The surface this minibinder covered on its target, a bacterial plasmid stabilization protein, ran from the end of a helix, along a loop rich in leucine and glycine, and onto neighbouring strands. It offered nonpolar patches bordered by positively charged side chains.

The target sequence: MTRLVYRAAARRALAEIAAHIARESGSRSVAENFVDRLVAYCEKLASLPGLLGRPRPELGRDYRSIPFGNYVILLRYADQDGPRSGIYIVHIIHGARDIEAVSEPFDRDPDA

The starting binder, 93 residues long: SEAEKFYSKLEKLVKNKDIEGLKKFKNKISSVYEKADSDILEEWASYGEGLVEQLIAFLEKGQQEKALKIVREYAKVADGKNFEKFAKEVLAQ

Predicted complex (target, then binder):
């Protein structure tokens, strides 16, 4: 059975996406519906065989990206032949422009 | 919908184990990548290339049922208008 794990950055991104959509649409229901569909999409990915999405070797081995709406889901496949086989949702970012920004690893740099 | 036509064509190719047809379909996706007018369309085209490569790899390993599972189940969660635009562009090639 393939595991599905959301890393801290992805959980924060989901909350930020929900807040953004609620503000822009004026509707908490619209935001919840979008997040529910995104989560269901991730669950479907975990149920499917193979390595799905675009390879992202600049992020590391087994990293991939898959679009959803105007967002891109960054994920990593783990332990594919082992007992802890799974998908880690690493981040969810807005648009392809944000993909270029993520090409640098998640090292925090406090300087501008 | 264009998304349904896109996956229906892939399913037919996978059912027939038509690896050369899959390669031709991938070439159509690559043409969309080259002509893409947005970063999201480029991302979908890159996703599509990877999808077809995975289907070919499963067929070459004699694992047709895995390839069919991907095509059949992924269509059920297809993205809205961005994927429809991508699918339309591929099918127009």
């Amino acid at each position: 059975m393939t595991r599905l794990v959301y890393r801290a950055a992805a959980r924060r991104a989901l909350a930020e996406i929900a807040a953004h959509i609620a503000r822009e649409s004026g509707s908490r229901s619209v935001a919840e519906n979008f997040v529910d569909r995104l989560v269901a999409y991730c669950e479907k990915l975990a149920s499917l065989p193979g390595l799905l999405g675009r390879p992202r070797p600049e992020l590391g081995r087994d990293y991939r990206s898959i679009p959803f709406g105007n967002y891109v889901i960054l994920l990593r496949y783990a332990d594919q032949d082992g007992p802890r086989s799974g998908i880690y949702i690493v981040h969810i970012i807005h648009g392809a422009r944000d993909i270029e920004a993520v090409s640098e690893p998640f090292d925090r740099d406090p300087d501008a | 919908s264009e998304a349904e036509k896109f996956y229906s064509k892939l399913e037919k190719l996978v059912k027939n184990k038509d690896i050369e047809g899959l390669k031709k379909f991938k070439n159509k996706i690559s043409s969309v990548y080259e002509k893409a007018d947005s970063d999201i369309l480029e991302e979908w085209a890159s996703y599509g290339e990877g999808l077809v490569e995975q289907l070919i790899a499963f067929l070459e390993k004699g694992q047709q049922e895995k390839a069919l599972k991907i095509v059949r189940e992924y269509a059920k969660v297809a993205d809205g208008k961005n994927f429809e635009k991508f699918a339309k562009e591929v099918l127009a090639q």

Each round made one change to the template, meaning the best binder so far. Every structure and every effect on binding described here was predicted by computer, not measured.

The first round tried E43->G in the binder's third helix, and it came out behind in the prediction. Neither version could be placed reliably on the target, so no contacts explain the result. Glycine removed a negative charge and tends to loosen helices, and either could have mattered.

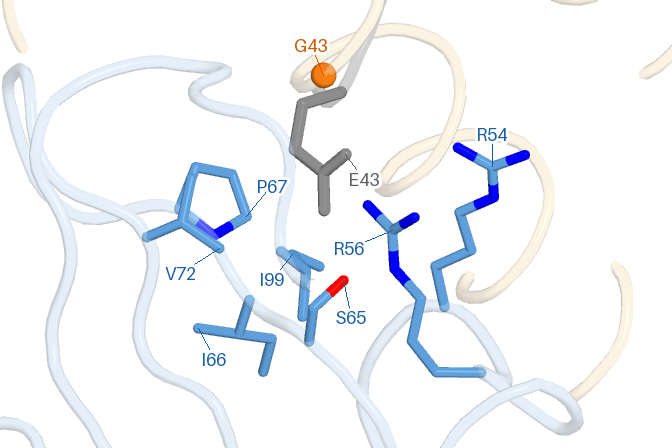
E43->G, with the old side chain in gray, the new residue in orange, and target residues including R54, R56 and S65 in blue. Throughout, dashed lines are the polar contacts of just the one model drawn; the text follows the consensus of the predictions, so the two can differ.

Y47->A, a turn further along that helix, came out ahead and became the template. With tyrosine the binder had no convincing position on the target. With alanine it settled into place, and A47 rested against the target's G53. Glycine lets a partner approach its backbone closely, and the rigid tyrosine ring had probably obstructed that approach.

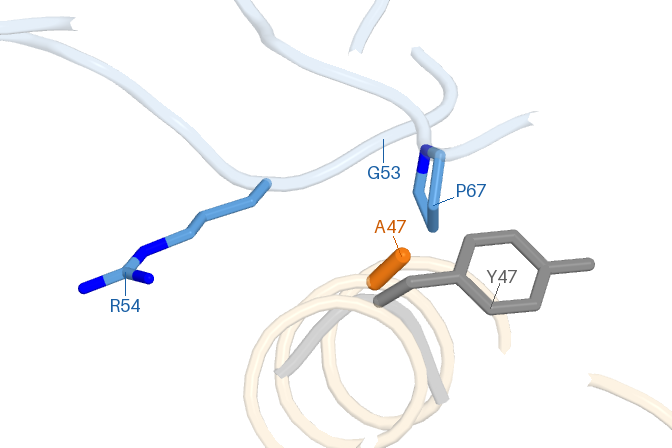
Y47->A beside target residues G53, R54 and P67.

Next came D79->Q, in a binder loop, which fell behind in the prediction. The aspartate had formed a salt bridge with the target's R37, whereas the neutral glutamine found no lasting partner. Losing the charge pair was the likely cost, and D79 stayed.

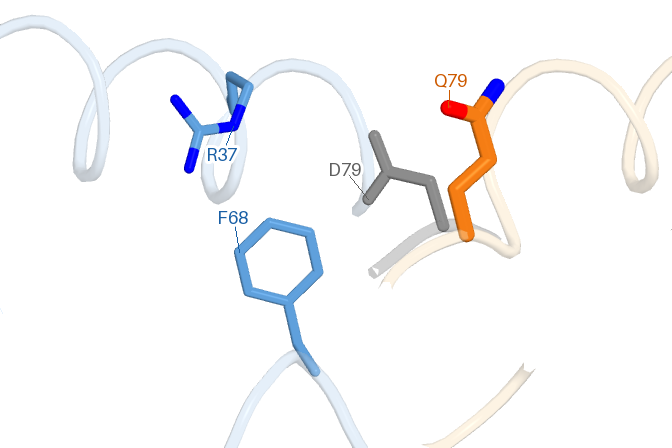
D79->Q near target residues R37 and F68.

D39->E, early in the third helix, finished level with the template and was not kept. D39 had lain against the target's A96 and R97 and made a salt bridge to the arginine. The longer glutamate only grazed those two and G95, and the binder's E73 stopped packing against target K44. These contacts apparently counted for little here.

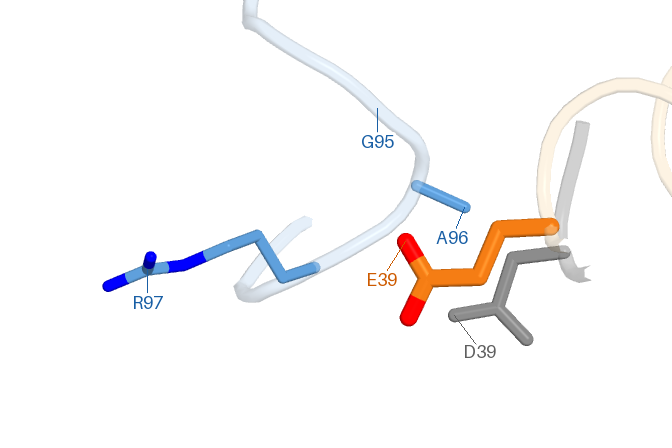
D39->E with the target's G95, A96 and R97.

With E43->Q, the design dropped far behind in the prediction. In the template, E43 formed salt bridges with the target's R54 and R56, hydrogen bonded to its S65, and packed against its P67 and A96. With glutamine, the binder no longer had a dependable placement. The two side chains are nearly the same shape, which points to the negative charge as what the arginine pair needed.

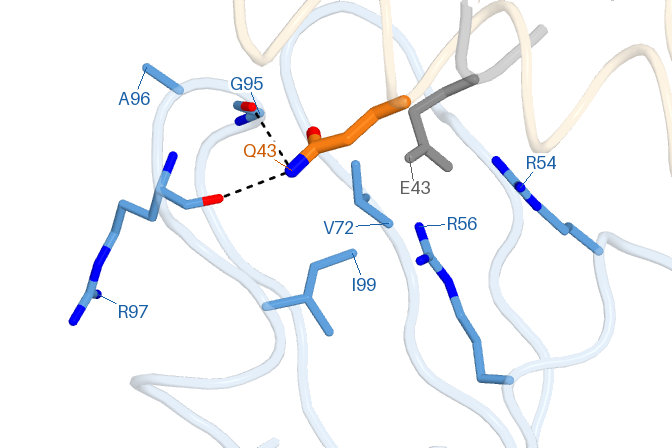
E43->Q among target residues including R54, R56, V72 and A96.

V77->R, in the loop after the binder's fourth helix, also came out far behind. Valine had nestled against the target's Y41 and K44, and arginine left the model without a well-defined complex. A long, positive side chain was probably a poor match for a snug spot next to a lysine. The template kept its valine.

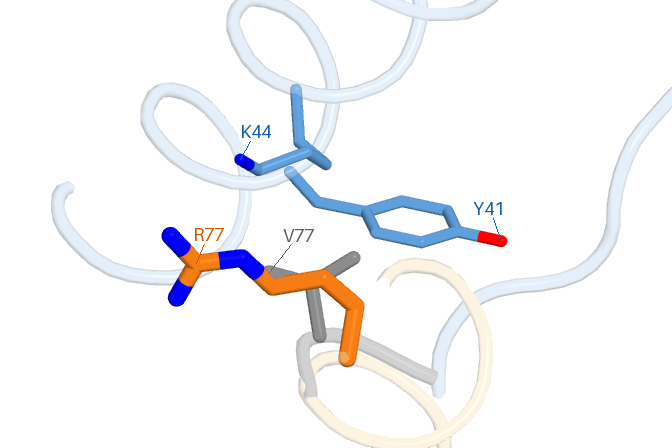
V77->R next to target residues Y41 and K44.

The following round made Y74->L in the fourth helix, and the prediction put it far ahead. Tyrosine had hydrogen bonded to the target's Y41 and packed against its Y41, L45 and L48. Leucine touched only L48. Elsewhere, binder E43 gained contact with target V72, and binder K69 exchanged its contact with target P49 for a hydrogen bond to the backbone of target S47. The smaller nonpolar side chain may have let the whole binder seat better, despite touching less itself. This became the template.

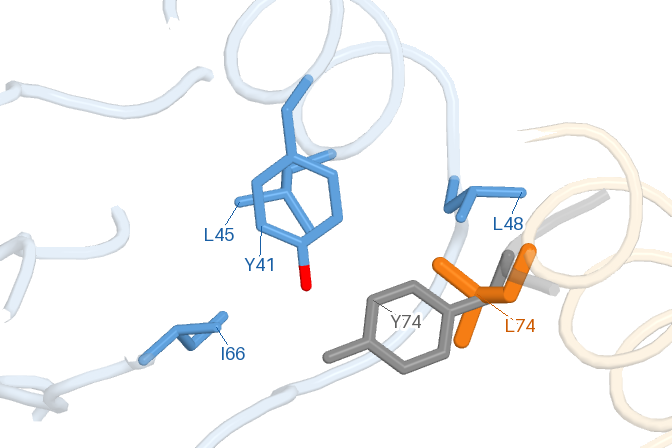
Y74->L with the target's Y41, L45, L48 and I66.

S46->G, in the third helix, moved ahead as well and was carried forward. Serine had packed against the target's R54, which glycine hardly reached. However, Y33 in the binder's second helix now lay against R54 and hydrogen bonded to it, and binder I40 met target P67. Removing the serine side chain plausibly cleared the way for a better partner for the arginine.

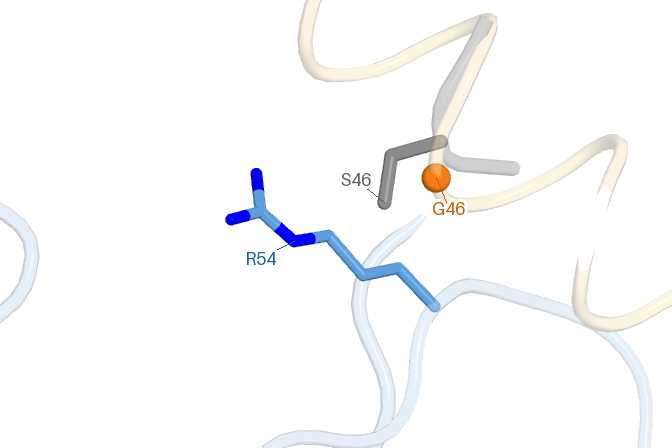
S46->G beside the target's R54.

W44->Y, on the same helix, came out ahead in the prediction and joined the template. Both rings packed against the target's P67, but tyrosine added a hydrogen bond to the backbone of target G69. Aromatic rings sit well on proline, and a ring with a hydroxyl at its tip seems to have served this spot better, even though binder I40 lost its contact with P67.

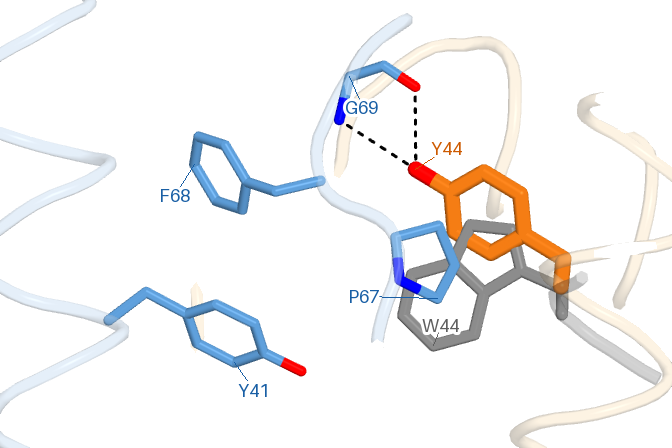
W44->Y with target residues Y41, P67, F68 and G69.

The prediction hardly moved for K66->G in the fourth helix, so the template stood. Lysine had leaned on the target's P49, which glycine only brushed, and binder I70 lost touch with target L52. Meanwhile, the binder's A78 and D79 gained backbone hydrogen bonds to target R37, and D79 met target F68. The gains and losses may have cancelled.

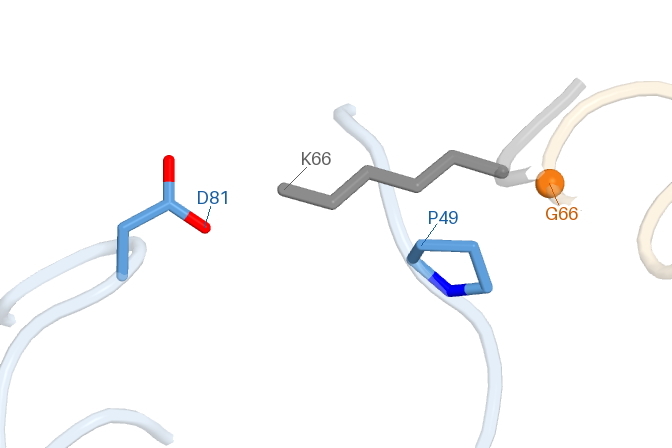
K66->G near the target's P49 and D81.

K66->M likewise ended in a tie and was set aside. Methionine preserved the packing against target P49, and the same new contacts appeared at binder A78 and D79. Since lysine, glycine and methionine all fared alike, neither charge nor length appeared important at this position.

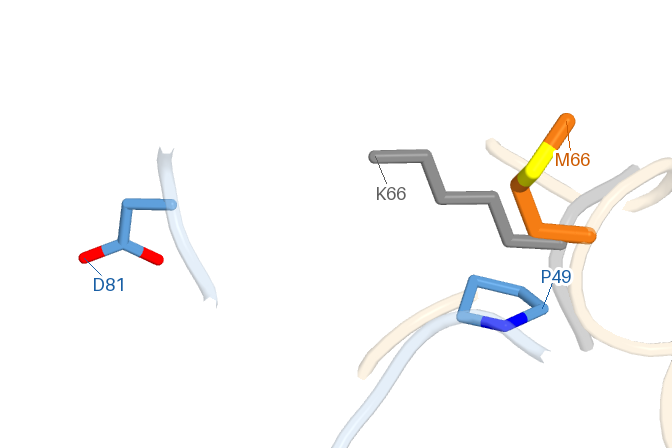
K66->M near the target's P49 and D81.

E42->W put a large aromatic group on the third helix and came out neither ahead nor behind. Glutamate had only skimmed the target's R54, and tryptophan made no consistent contact. Its extra nonpolar surface presumably had nothing to lie against, and E42 remained.

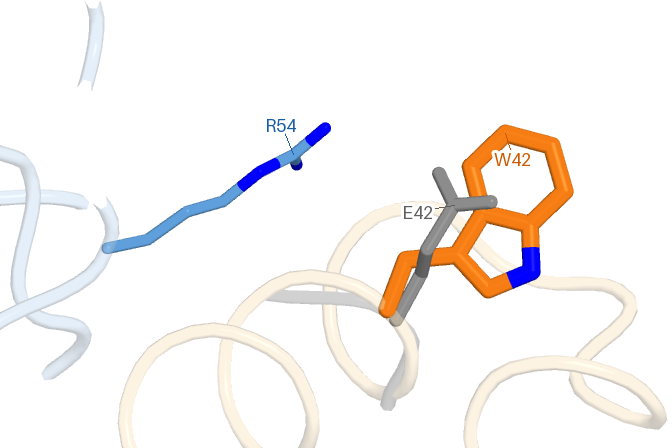
E42->W alongside target residue R54.

E73->Q, in the fourth helix, landed behind the template. Both side chains packed against the target's K44 and L48, but the salt bridge to K44 became a hydrogen bond from a neutral group. New contacts from binder E43 to target A96, and from binder D79 to target R37 and F68, did not make up the difference. The charge itself seemed to matter, and the glutamate was retained.

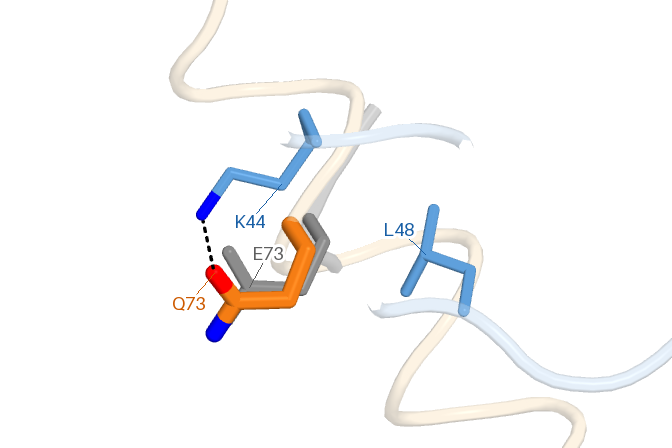
E73->Q with target residues K44 and L48.

D39->M drew level in the prediction and was not adopted. In this template, D39 made only glancing contact with the target's G95 and A96. Methionine packed against A96, and binder A78 and D79 again picked up contacts with target R37, as did D79 with target F68. Together with the earlier glutamate result, this suggested a tolerant position at the edge of the interface.

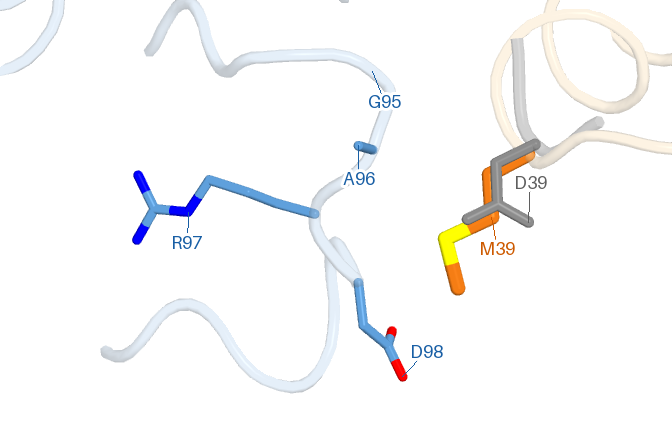
D39->M beside the target's G95, A96, R97 and D98.

Trimming the neighbouring side chain with I40->V made no real difference to the prediction. Isoleucine had rested on the target's N70, while valine came only faintly within reach of its G69, N70 and G95. That bit of packing probably contributed little, and the template was unchanged.

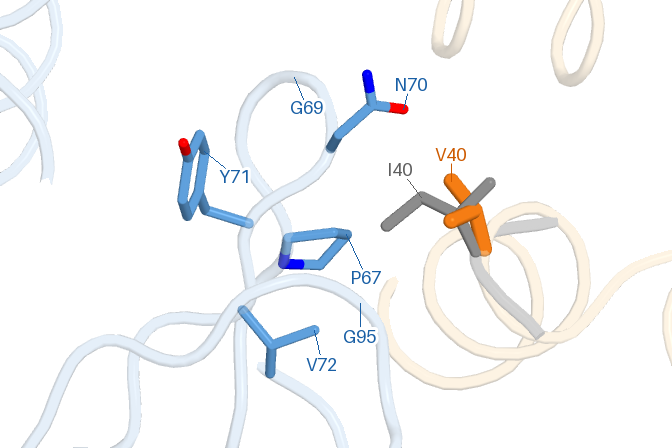
I40->V among target residues including G69, N70 and G95.

A47->M came out about even, leaving alanine in place. Where alanine had touched the target's G53, methionine lay against its P67. Binder A78 also gained a backbone hydrogen bond to target R37, while binder D79 packed against target F68 and hydrogen bonded to the backbone of G69. Size alone was therefore unlikely to explain the earlier trouble with tyrosine: a flexible chain may bend aside where a stiff ring cannot, though the two were tested in different templates.

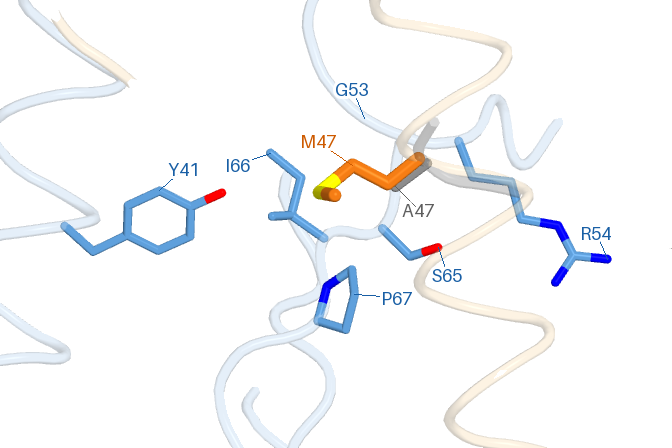
A47->M with target residues including G53, R54 and P67.

The best design overall carried Y47->A/Y74->L/S46->G/W44->Y. It came out far ahead of the starting binder in the prediction, with a confidently modelled interface.

Its sequence: SEAEKFYSKLEKLVKNKDIEGLKKFKNKISSVYEKADSDILEEYAGAGEGLVEQLIAFLEKGQQEKALKIVRELAKVADGKNFEKFAKEVLAQ

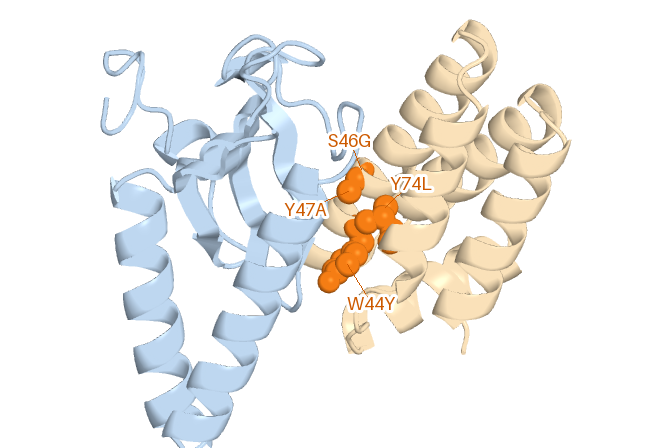
The whole final complex, with the target in pale blue, the binder in pale orange, and side chains that differ from the start as orange spheres.

Against this target, the predictions favored acidic side chains facing the basic ones. The clearest case was binder E43 with target R54 and R56, followed by binder E73 with target K44 and, in an early template, binder D79 with target R37. Glutamine fell behind at all three.

They also favored a close fit over bulk. On the binder, that meant alanine or flexible methionine at 47, glycine at 46 with Y33 reaching target R54, leucine at 74 against target L48, and valine at 77 against target Y41 and K44. A ring did suit binder position 44, where tyrosine both covered target P67 and hydrogen bonded to the nearby backbone. The binder's Q54, F58 and I70 lined the target loop from P49 to L52, and its N82 hydrogen bonded to target G69 and N70, although no round tested those positions.

Binder positions 39, 40, 42 and 66 tolerated the changes tried without any predicted gain. The things to avoid, by these predictions, were neutralizing the acids at 43, 73 and 79, placing tyrosine at 47 or 74, and putting arginine at 77 beside the target's lysine.